# Reshaping a minibinder against a bacterial DUF995 protein

A tryptophan on a loop is the landmark of this site on a bacterial DUF995 domain-containing protein. Beside it lie strands rich in aromatic side chains, with acidic residues nearby.

Target sequence: MNRTAAVLAFALLPGTGLAQDTPPLTAEAFEALVEGKTMDTHDQGGSYGVETFLPGRRAIWRDAVQCLEGTWRPQDDMICFDYIGEPWAYCWTYHDMGDALMGLYEGNPEAEPIMLYPTDSIVTCDGFLGA

Starting binder, 70 residues: MDENKKEFSEILKKLWKKGDSNVFAIKPIPKEDGKDFGFRVYYKDGTIIDYDKEEILKLKIPKVRVILPG

Modelled complex:
């Protein structure tokens, strides 16, 4: 029972602790991790959208039905996105999992988490046709 | 503080379920006076239907993968 048994004894992977066992990222830590990148956002069904993070805490979100431009800001322990045209902000807690970020909608551990994977792409709303 | 946002999030919790579904995305749609809102549902076959709150909660067993920006 060597290196493999030690890994499996904690339900397998380096992230065997629940993500909500780590504190939510501060605005500064989140910014340092995402600025200049596009995050590929997954739920349990796979990738469903991407978000490009730009200087000035700007963000561009694109999925199959919409392309949204906005900014983000901290609120309590959450990161809140204010998108042009949306009726209110969407707020999440983010948790550093090492090679990805985990997001919880409004910090709710009962909701299905999302996973953000960094990419080198930059996405814009130019030419978006919508669903 | 925003009662509409809180209500939207509470309804999403009731709809947010694991599994395959015929729904691709849901967006909130404010009513003209801004005091209420509905739901625009995007189905995988390309159909788009707007529901009020009572209608969306009456959908029996929506297996919904709710797409939210973030």
């Amino acid at each position: 029972m060597n290196r493999t048994a030690a890994v499996l004894a904690f339900a397998l992977l380096p992230g065997t602790g629940l993500a909500q066992d780590t504190p939510p990222l501060t605005a500064e830590a989140f910014e340092a991790l995402v600025e200049g990148k596009t995050m590929d956002t997954h739920d349990q069904g796979g990738s469903y959208g991407v978000e490009t993070f730009l200087p000035g805490r700007r963000a561009i979100w694109r999925d199959a039905v919409q392309c949204l431009e906005g900014t983000w800001r901290p609120q309590d322990d959450m990161i809140c996105f204010d998108y042009i045209g949306e009726p209110w902000a969407y707020c999440w807690t983010y948790h550093d999992m090492g090679d990805a970020l985990m997001g919880l909608y409004e910090g709710n551990p009962e909701a299905e988490p999302i996973m953000l994977y960094p990419t080198d792409s930059i996405v814009t709303c130019d030419g978006f046709l919508g669903a | 503080m925003d009662e509409n946002k809180k209500e939207f999030s509470e309804i999403l919790k009731k709809l947010w379920k694991k599994g395959d579904s015929n729904v691709f995305a849901i967006k909130p749609i404010p009513k003209e006076d801004g005091k209420d809102f509905g739901f625009r549902v995007y189905y995988k076959d390309g159909t788009i239907i707007d529901y009020d709150k009572e209608e969306i909660l009456k959908l029996k067993i929506p297996k919904v993968r709710v797409i939210l920006p973030g």

The binder meets that tryptophan, Trp88, with its first helix and two strands, while its C-terminal tail lies against the target's aromatic strands. Each candidate is made from the incumbent, the best design so far. Every structure and outcome here is computed, with effects judged by comparing predicted interfaces rather than by measurement.

## K18R and K27H

Binder Lys18, in a loop, only grazes target Gln44. Lys27, on the binder's first strand, hydrogen-bonds to target Gln66 and forms a salt bridge with Glu86. With arginine at 18 and histidine at 27, the candidate scores below the incumbent. No reliable pose emerges; the shorter, mostly neutral histidine may miss lysine's partners, but neither substitution is isolated.

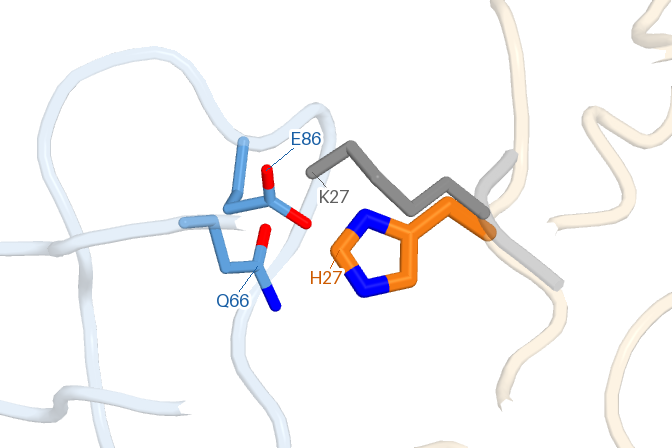
K27H beside target Gln66 and Glu86, with the old side chain gray, the new one orange and target residues blue. The close-ups each come from a single predicted structure, whose polar contacts are dashed; the text counts only contacts that most of the models share.

## F8H, K27N and P69W

Binder Lys27 becomes asparagine, alongside substitutions at helical Phe8, which rests on target Trp88, and Pro69 in the tail. The proline nestles among target Trp61, Leu68, Tyr83 and Tyr90, its backbone hydrogen-bonded to Trp92. Predicted affinity falls. Tryptophan may be too bulky for the proline's pocket, although the binder's placement is too uncertain to tell.

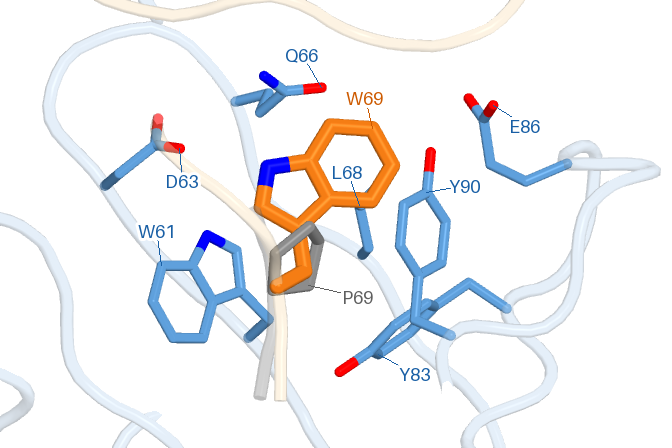
P69W among target Trp61, Leu68, Tyr83 and Tyr90.

## K27Y and R65N

Both substitutions remove a positive charge: binder Lys27 pairs with target Glu86, and loop residue Arg65 with target Asp43. The candidate scores level with the incumbent, which stays. Tyr27 hydrogen-bonds to target Asp63 and lies against Gln66, while Asn65 hardly reaches the target. These salt bridges therefore seem replaceable, perhaps because tyrosine supplies other contacts.

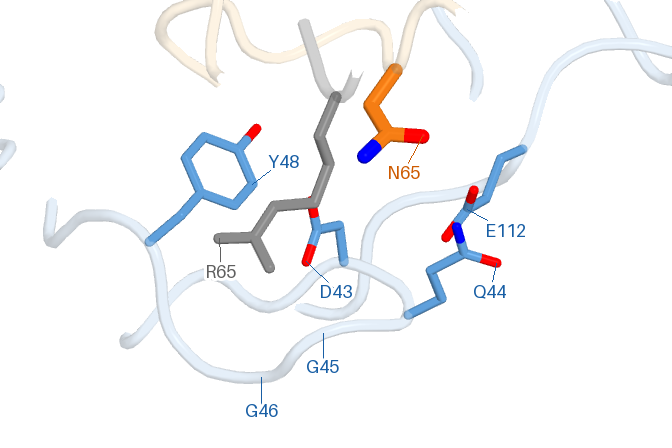
R65N near target Asp43, Gln44 and Glu112.

## F24Q

Phe24, on the binder's first strand, leans on target Ala64 and Val65. When it becomes glutamine, predicted affinity rises, and F24Q is carried forward. Gln24 keeps the Ala64 contact and gives up Val65. The contacts do not explain the gain, though a polar side chain may suit this position better than a large hydrophobic ring.

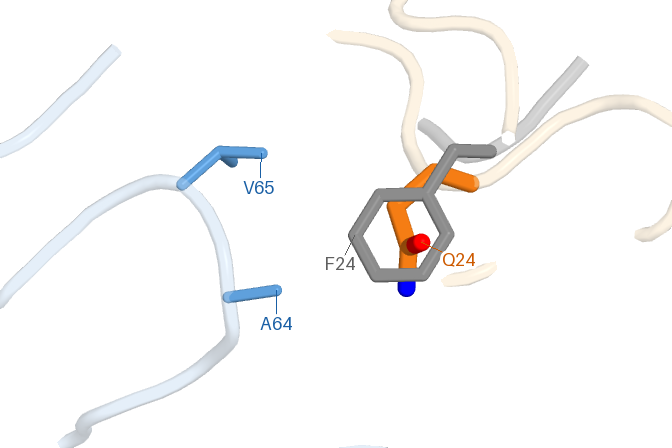
F24Q beside target Ala64 and Val65.

## F8H and Y42F

Histidine replaces binder Phe8 against target Trp88, while Tyr42, which touches target Val65 from the binder's second strand, loses its hydroxyl. The result is a large predicted loss, with no dependable pose. A plausible cause is that the smaller, more polar histidine covers Trp88 poorly, but this pair cannot establish that.

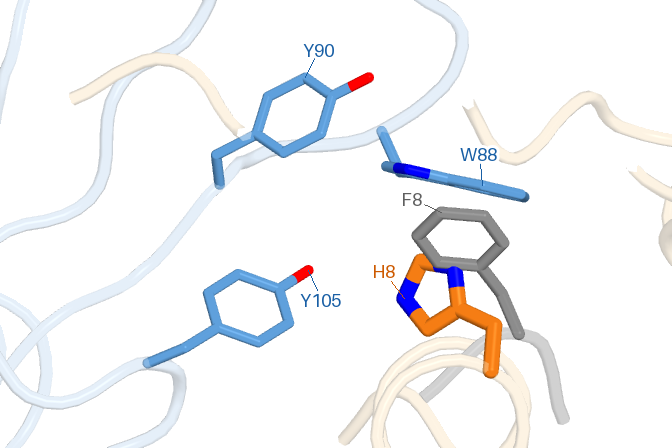
F8H near target Trp88, Tyr90 and Tyr105.

## L68V, P69Y and G70L

This candidate rewrites the end of the tail around Pro69. Binder Leu68 contacts target Tyr90, Trp92 and Tyr105, with a backbone hydrogen bond to Tyr48; the backbone of binder Gly70 bonds to target Tyr94. The candidate scores below the incumbent. Its pose is unresolved, but larger side chains at 69 and 70 could keep the tail from seating.

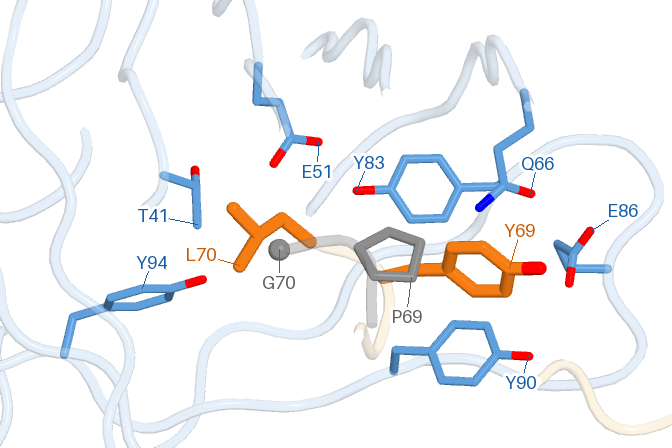
G70L and P69Y with target Glu51, Tyr83, Tyr90 and Tyr94.

## P28I

Binder Pro28, in the first strand, sits against target Pro87 and Trp88. Substituting isoleucine brings a predicted loss. Ile28 retains Trp88 but leaves Pro87, and binder Ser9 loses its hydrogen bond to target Tyr105. That distant change suggests the branched side chain shifts how this version of the binder sits.

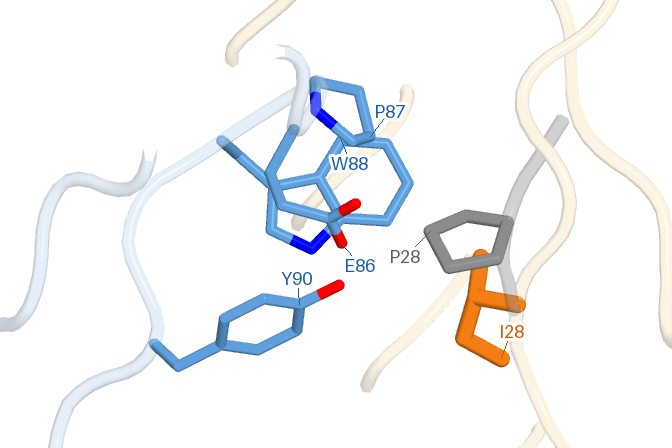
P28I beside target Pro87 and Trp88.

## K5I, F37Y and G70H

Binder Lys5 in the helix and Phe37 in the second strand both touch target Trp88, and the lysine also hydrogen-bonds to the backbone of target Ala89. They change together with Gly70, the partner of target Tyr94. Predicted affinity falls steeply, and the binder cannot be placed with confidence. Losing lysine's hydrogen bond or crowding the tail could each contribute.

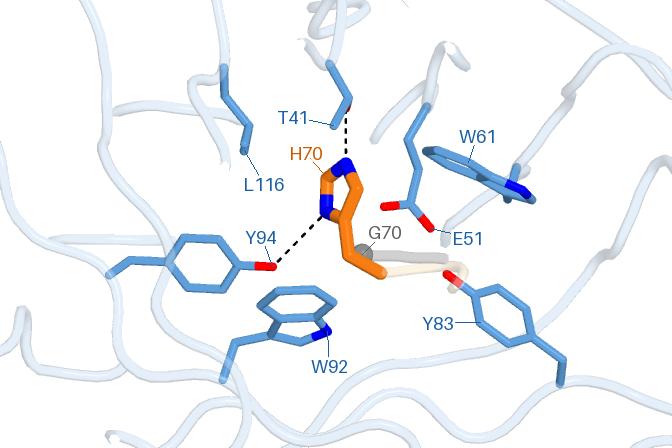
G70H among target Trp61, Tyr83, Trp92 and Tyr94.

## W16K, P28I and Y42F

Binder Trp16, in a loop against target Tyr105, Ala111 and Glu112, becomes lysine. P28I returns beside target Pro87 and Trp88, and Y42F beside Val65. The candidate scores far above the incumbent, and all three substitutions are kept.

Lys16 makes no lasting contact, Ile28 touches target Trp88, and Phe42 stays on target Val65. Elsewhere, binder Lys5 and Lys17 gain salt bridges to target Glu106 and Glu112 respectively, and binder Phe8 reaches target Tyr105, while binder Ser9 and Gly19 lose hydrogen bonds. Removing the bulky tryptophan may let the helix settle differently. No single substitution can take the credit, but one that is unfavorable alone, P28I, can evidently belong to a favorable combination.

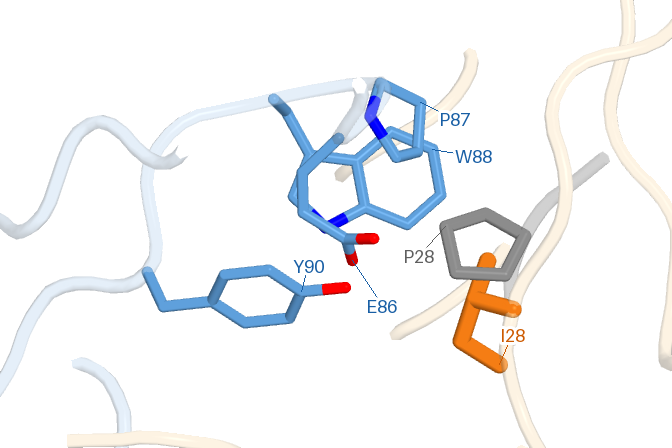
P28I with target Glu86, Pro87, Trp88 and Tyr90.

## F8L, K17E and G70S

Binder Phe8 now spans target Trp88 and Tyr105, loop residue Lys17 pairs with target Glu112, and the Gly70 backbone bonds to target Tyr83 and Tyr94. Changing all three gives a large predicted loss. Leu8 keeps its aromatic partners, but Glu17 forfeits the salt bridge. Ser70 reaches target Thr41 and Trp92 while losing the bond to Tyr83. Charge reversal near a glutamate and a displaced tail are both reasonable suspects.

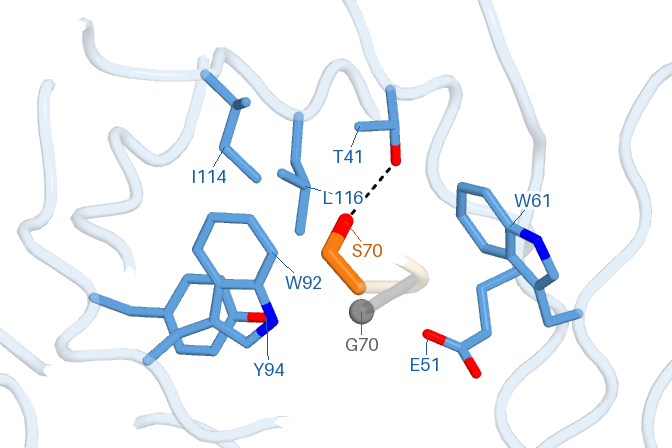
G70S near target Thr41, Trp92 and Tyr94.

## I28P and I61V

Binder Ile28, on target Trp88, reverts to proline, and Ile61, a binder loop residue without steady target contact, shortens to valine. The candidate scores far below the incumbent. Pro28 regains target Pro87, but binder Phe8 and Leu12 leave target Tyr105, and Lys17 parts from target Glu112. The preference at 28 may thus depend on the surrounding sequence, although I61V could also act through the fold.

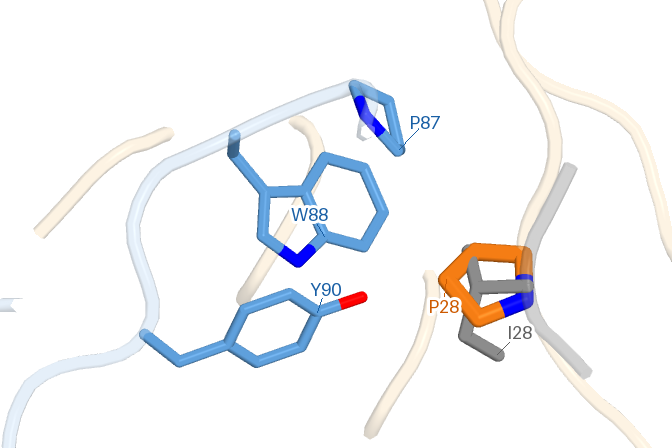
I28P beside target Pro87, Trp88 and Tyr90.

## F42V and P69R

Valine replaces binder Phe42 against target Val65, and arginine replaces Pro69 in the aromatic pocket. Predicted affinity falls sharply. Val42 still touches Val65, and Arg69 keeps the pocket contacts while adding a hydrogen bond to target Gln66 and a salt bridge to Glu86. Binder Lys27, however, loses those same partners. Arginine appears to take over existing interactions, while sacrificing proline's rigidity.

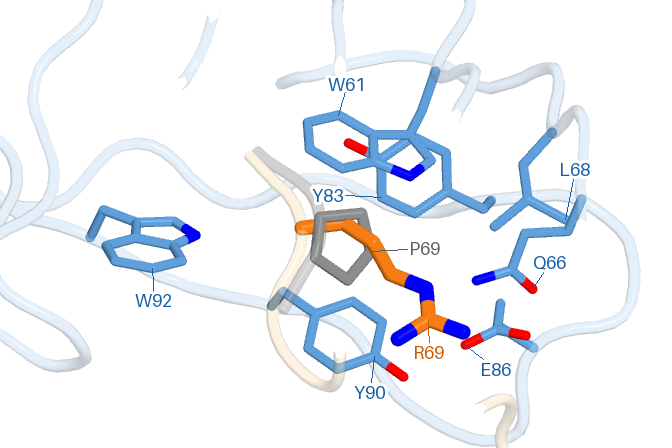
P69R with target Trp61, Gln66, Tyr83, Glu86 and Tyr90.

## K5S

Binder Lys5 lies along target Trp88, bonds to the Ala89 backbone and pairs with Glu106. Shortened to serine, it gives a candidate that scores below the incumbent. Ser5 still touches Trp88 and hydrogen-bonds to Glu106, but the salt bridge and the Ala89 bond disappear. This isolated substitution suggests that lysine's reach and charge are useful here.

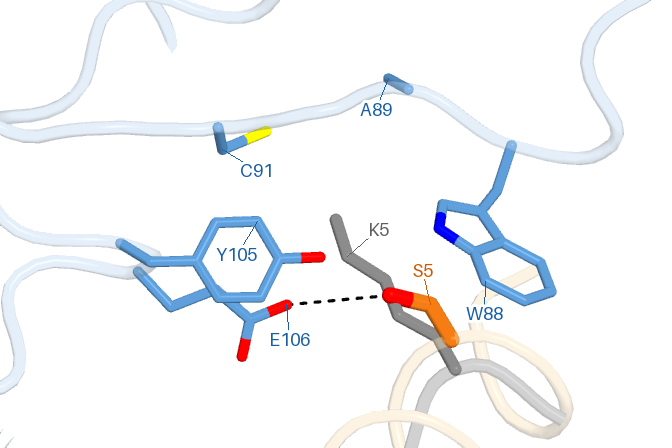
K5S beside target Trp88, Ala89 and Glu106.

## N4W, K27N and G70E

Binder Asn4 touches target Trp88 from the helix, Lys27 engages target Gln66 and Glu86, and Gly70 bonds to target Tyr83 and Tyr94. Replacing them produces a large predicted loss and no trustworthy pose. Among several possible causes, glutamate at 70 would bring bulk and negative charge near target Glu51.

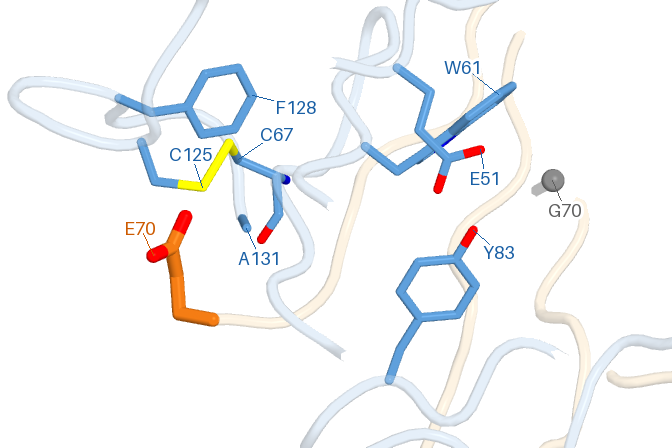
G70E laid onto the earlier design's pose, near target Glu51, Trp61 and Tyr83.

## F42Y and P69E

Binder Phe42, on target Val65, regains its hydroxyl, and the pocket residue Pro69 becomes glutamate. The candidate scores far below the incumbent. Its contacts cannot be read reliably, but a carboxylate would probably be ill suited to aromatic surroundings near target Glu86. The hydroxyl's share is unknown.

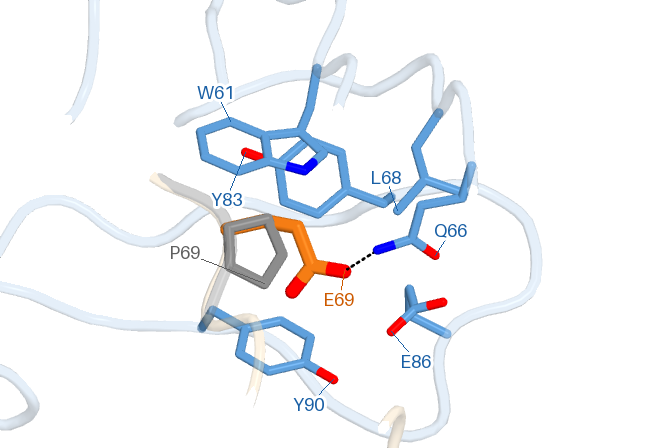
P69E among target Trp61, Tyr83, Glu86 and Tyr90.

## S9L and V64K

Ser9, on the binder's helix, now only brushes target Tyr105, and loop residue Val64 skims target Asp43 and Gln44. With leucine and lysine in their places, predicted affinity rises, and both are kept. Leu9 rests against target Tyr105 and Glu106, whereas Lys64 scarcely meets Asp43. Fuller packing by leucine is the more visible explanation, though lysine may add attraction to an acidic surface.

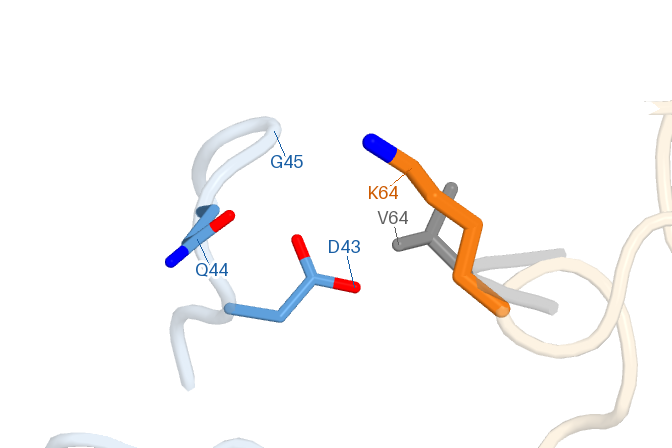
V64K near target Asp43, Gln44 and Gly45.

## S9L, W16K, F24Q, P28I, Y42F and V64K together

The best design overall carries these six substitutions. It scores far above the starting binder, and its interface is predicted with confidence.

Final sequence: MDENKKEFLEILKKLKKKGDSNVQAIKIIPKEDGKDFGFRVFYKDGTIIDYDKEEILKLKIPKKRVILPG

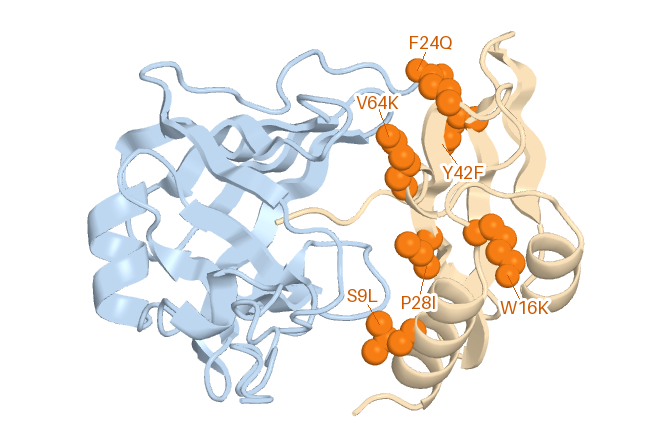
The final complex, with the target pale blue, the binder pale orange and side chains that differ from the start as orange spheres.

The predictions favor a binder that surrounds target Trp88, here using Asn4, Lys5, Phe8, Ile28 and Phe37, and covers target Tyr105 with hydrophobic side chains at 8, 9 and 12. A long, positive side chain at 5 also reaches target Ala89 and Glu106. Binder position 27 appears to suit a long hydrogen-bonding residue, either lysine or, alongside R65N, tyrosine. Glutamine is preferred to phenylalanine at 24, while isoleucine at 28 is favored only in the company of Lys16 and Phe42.

In the tail, the predictions favor keeping binder Leu68, Pro69 and Gly70: a hydrophobic side chain, a compact ring and a minimal terminus, each making backbone hydrogen bonds. Every candidate that alters 69 or 70, or replaces Phe8, shows a predicted loss, though always with other substitutions present. On that evidence, the changes to avoid are added bulk or charge at the tail's end, a smaller or more polar residue at 8, and a short side chain at 5.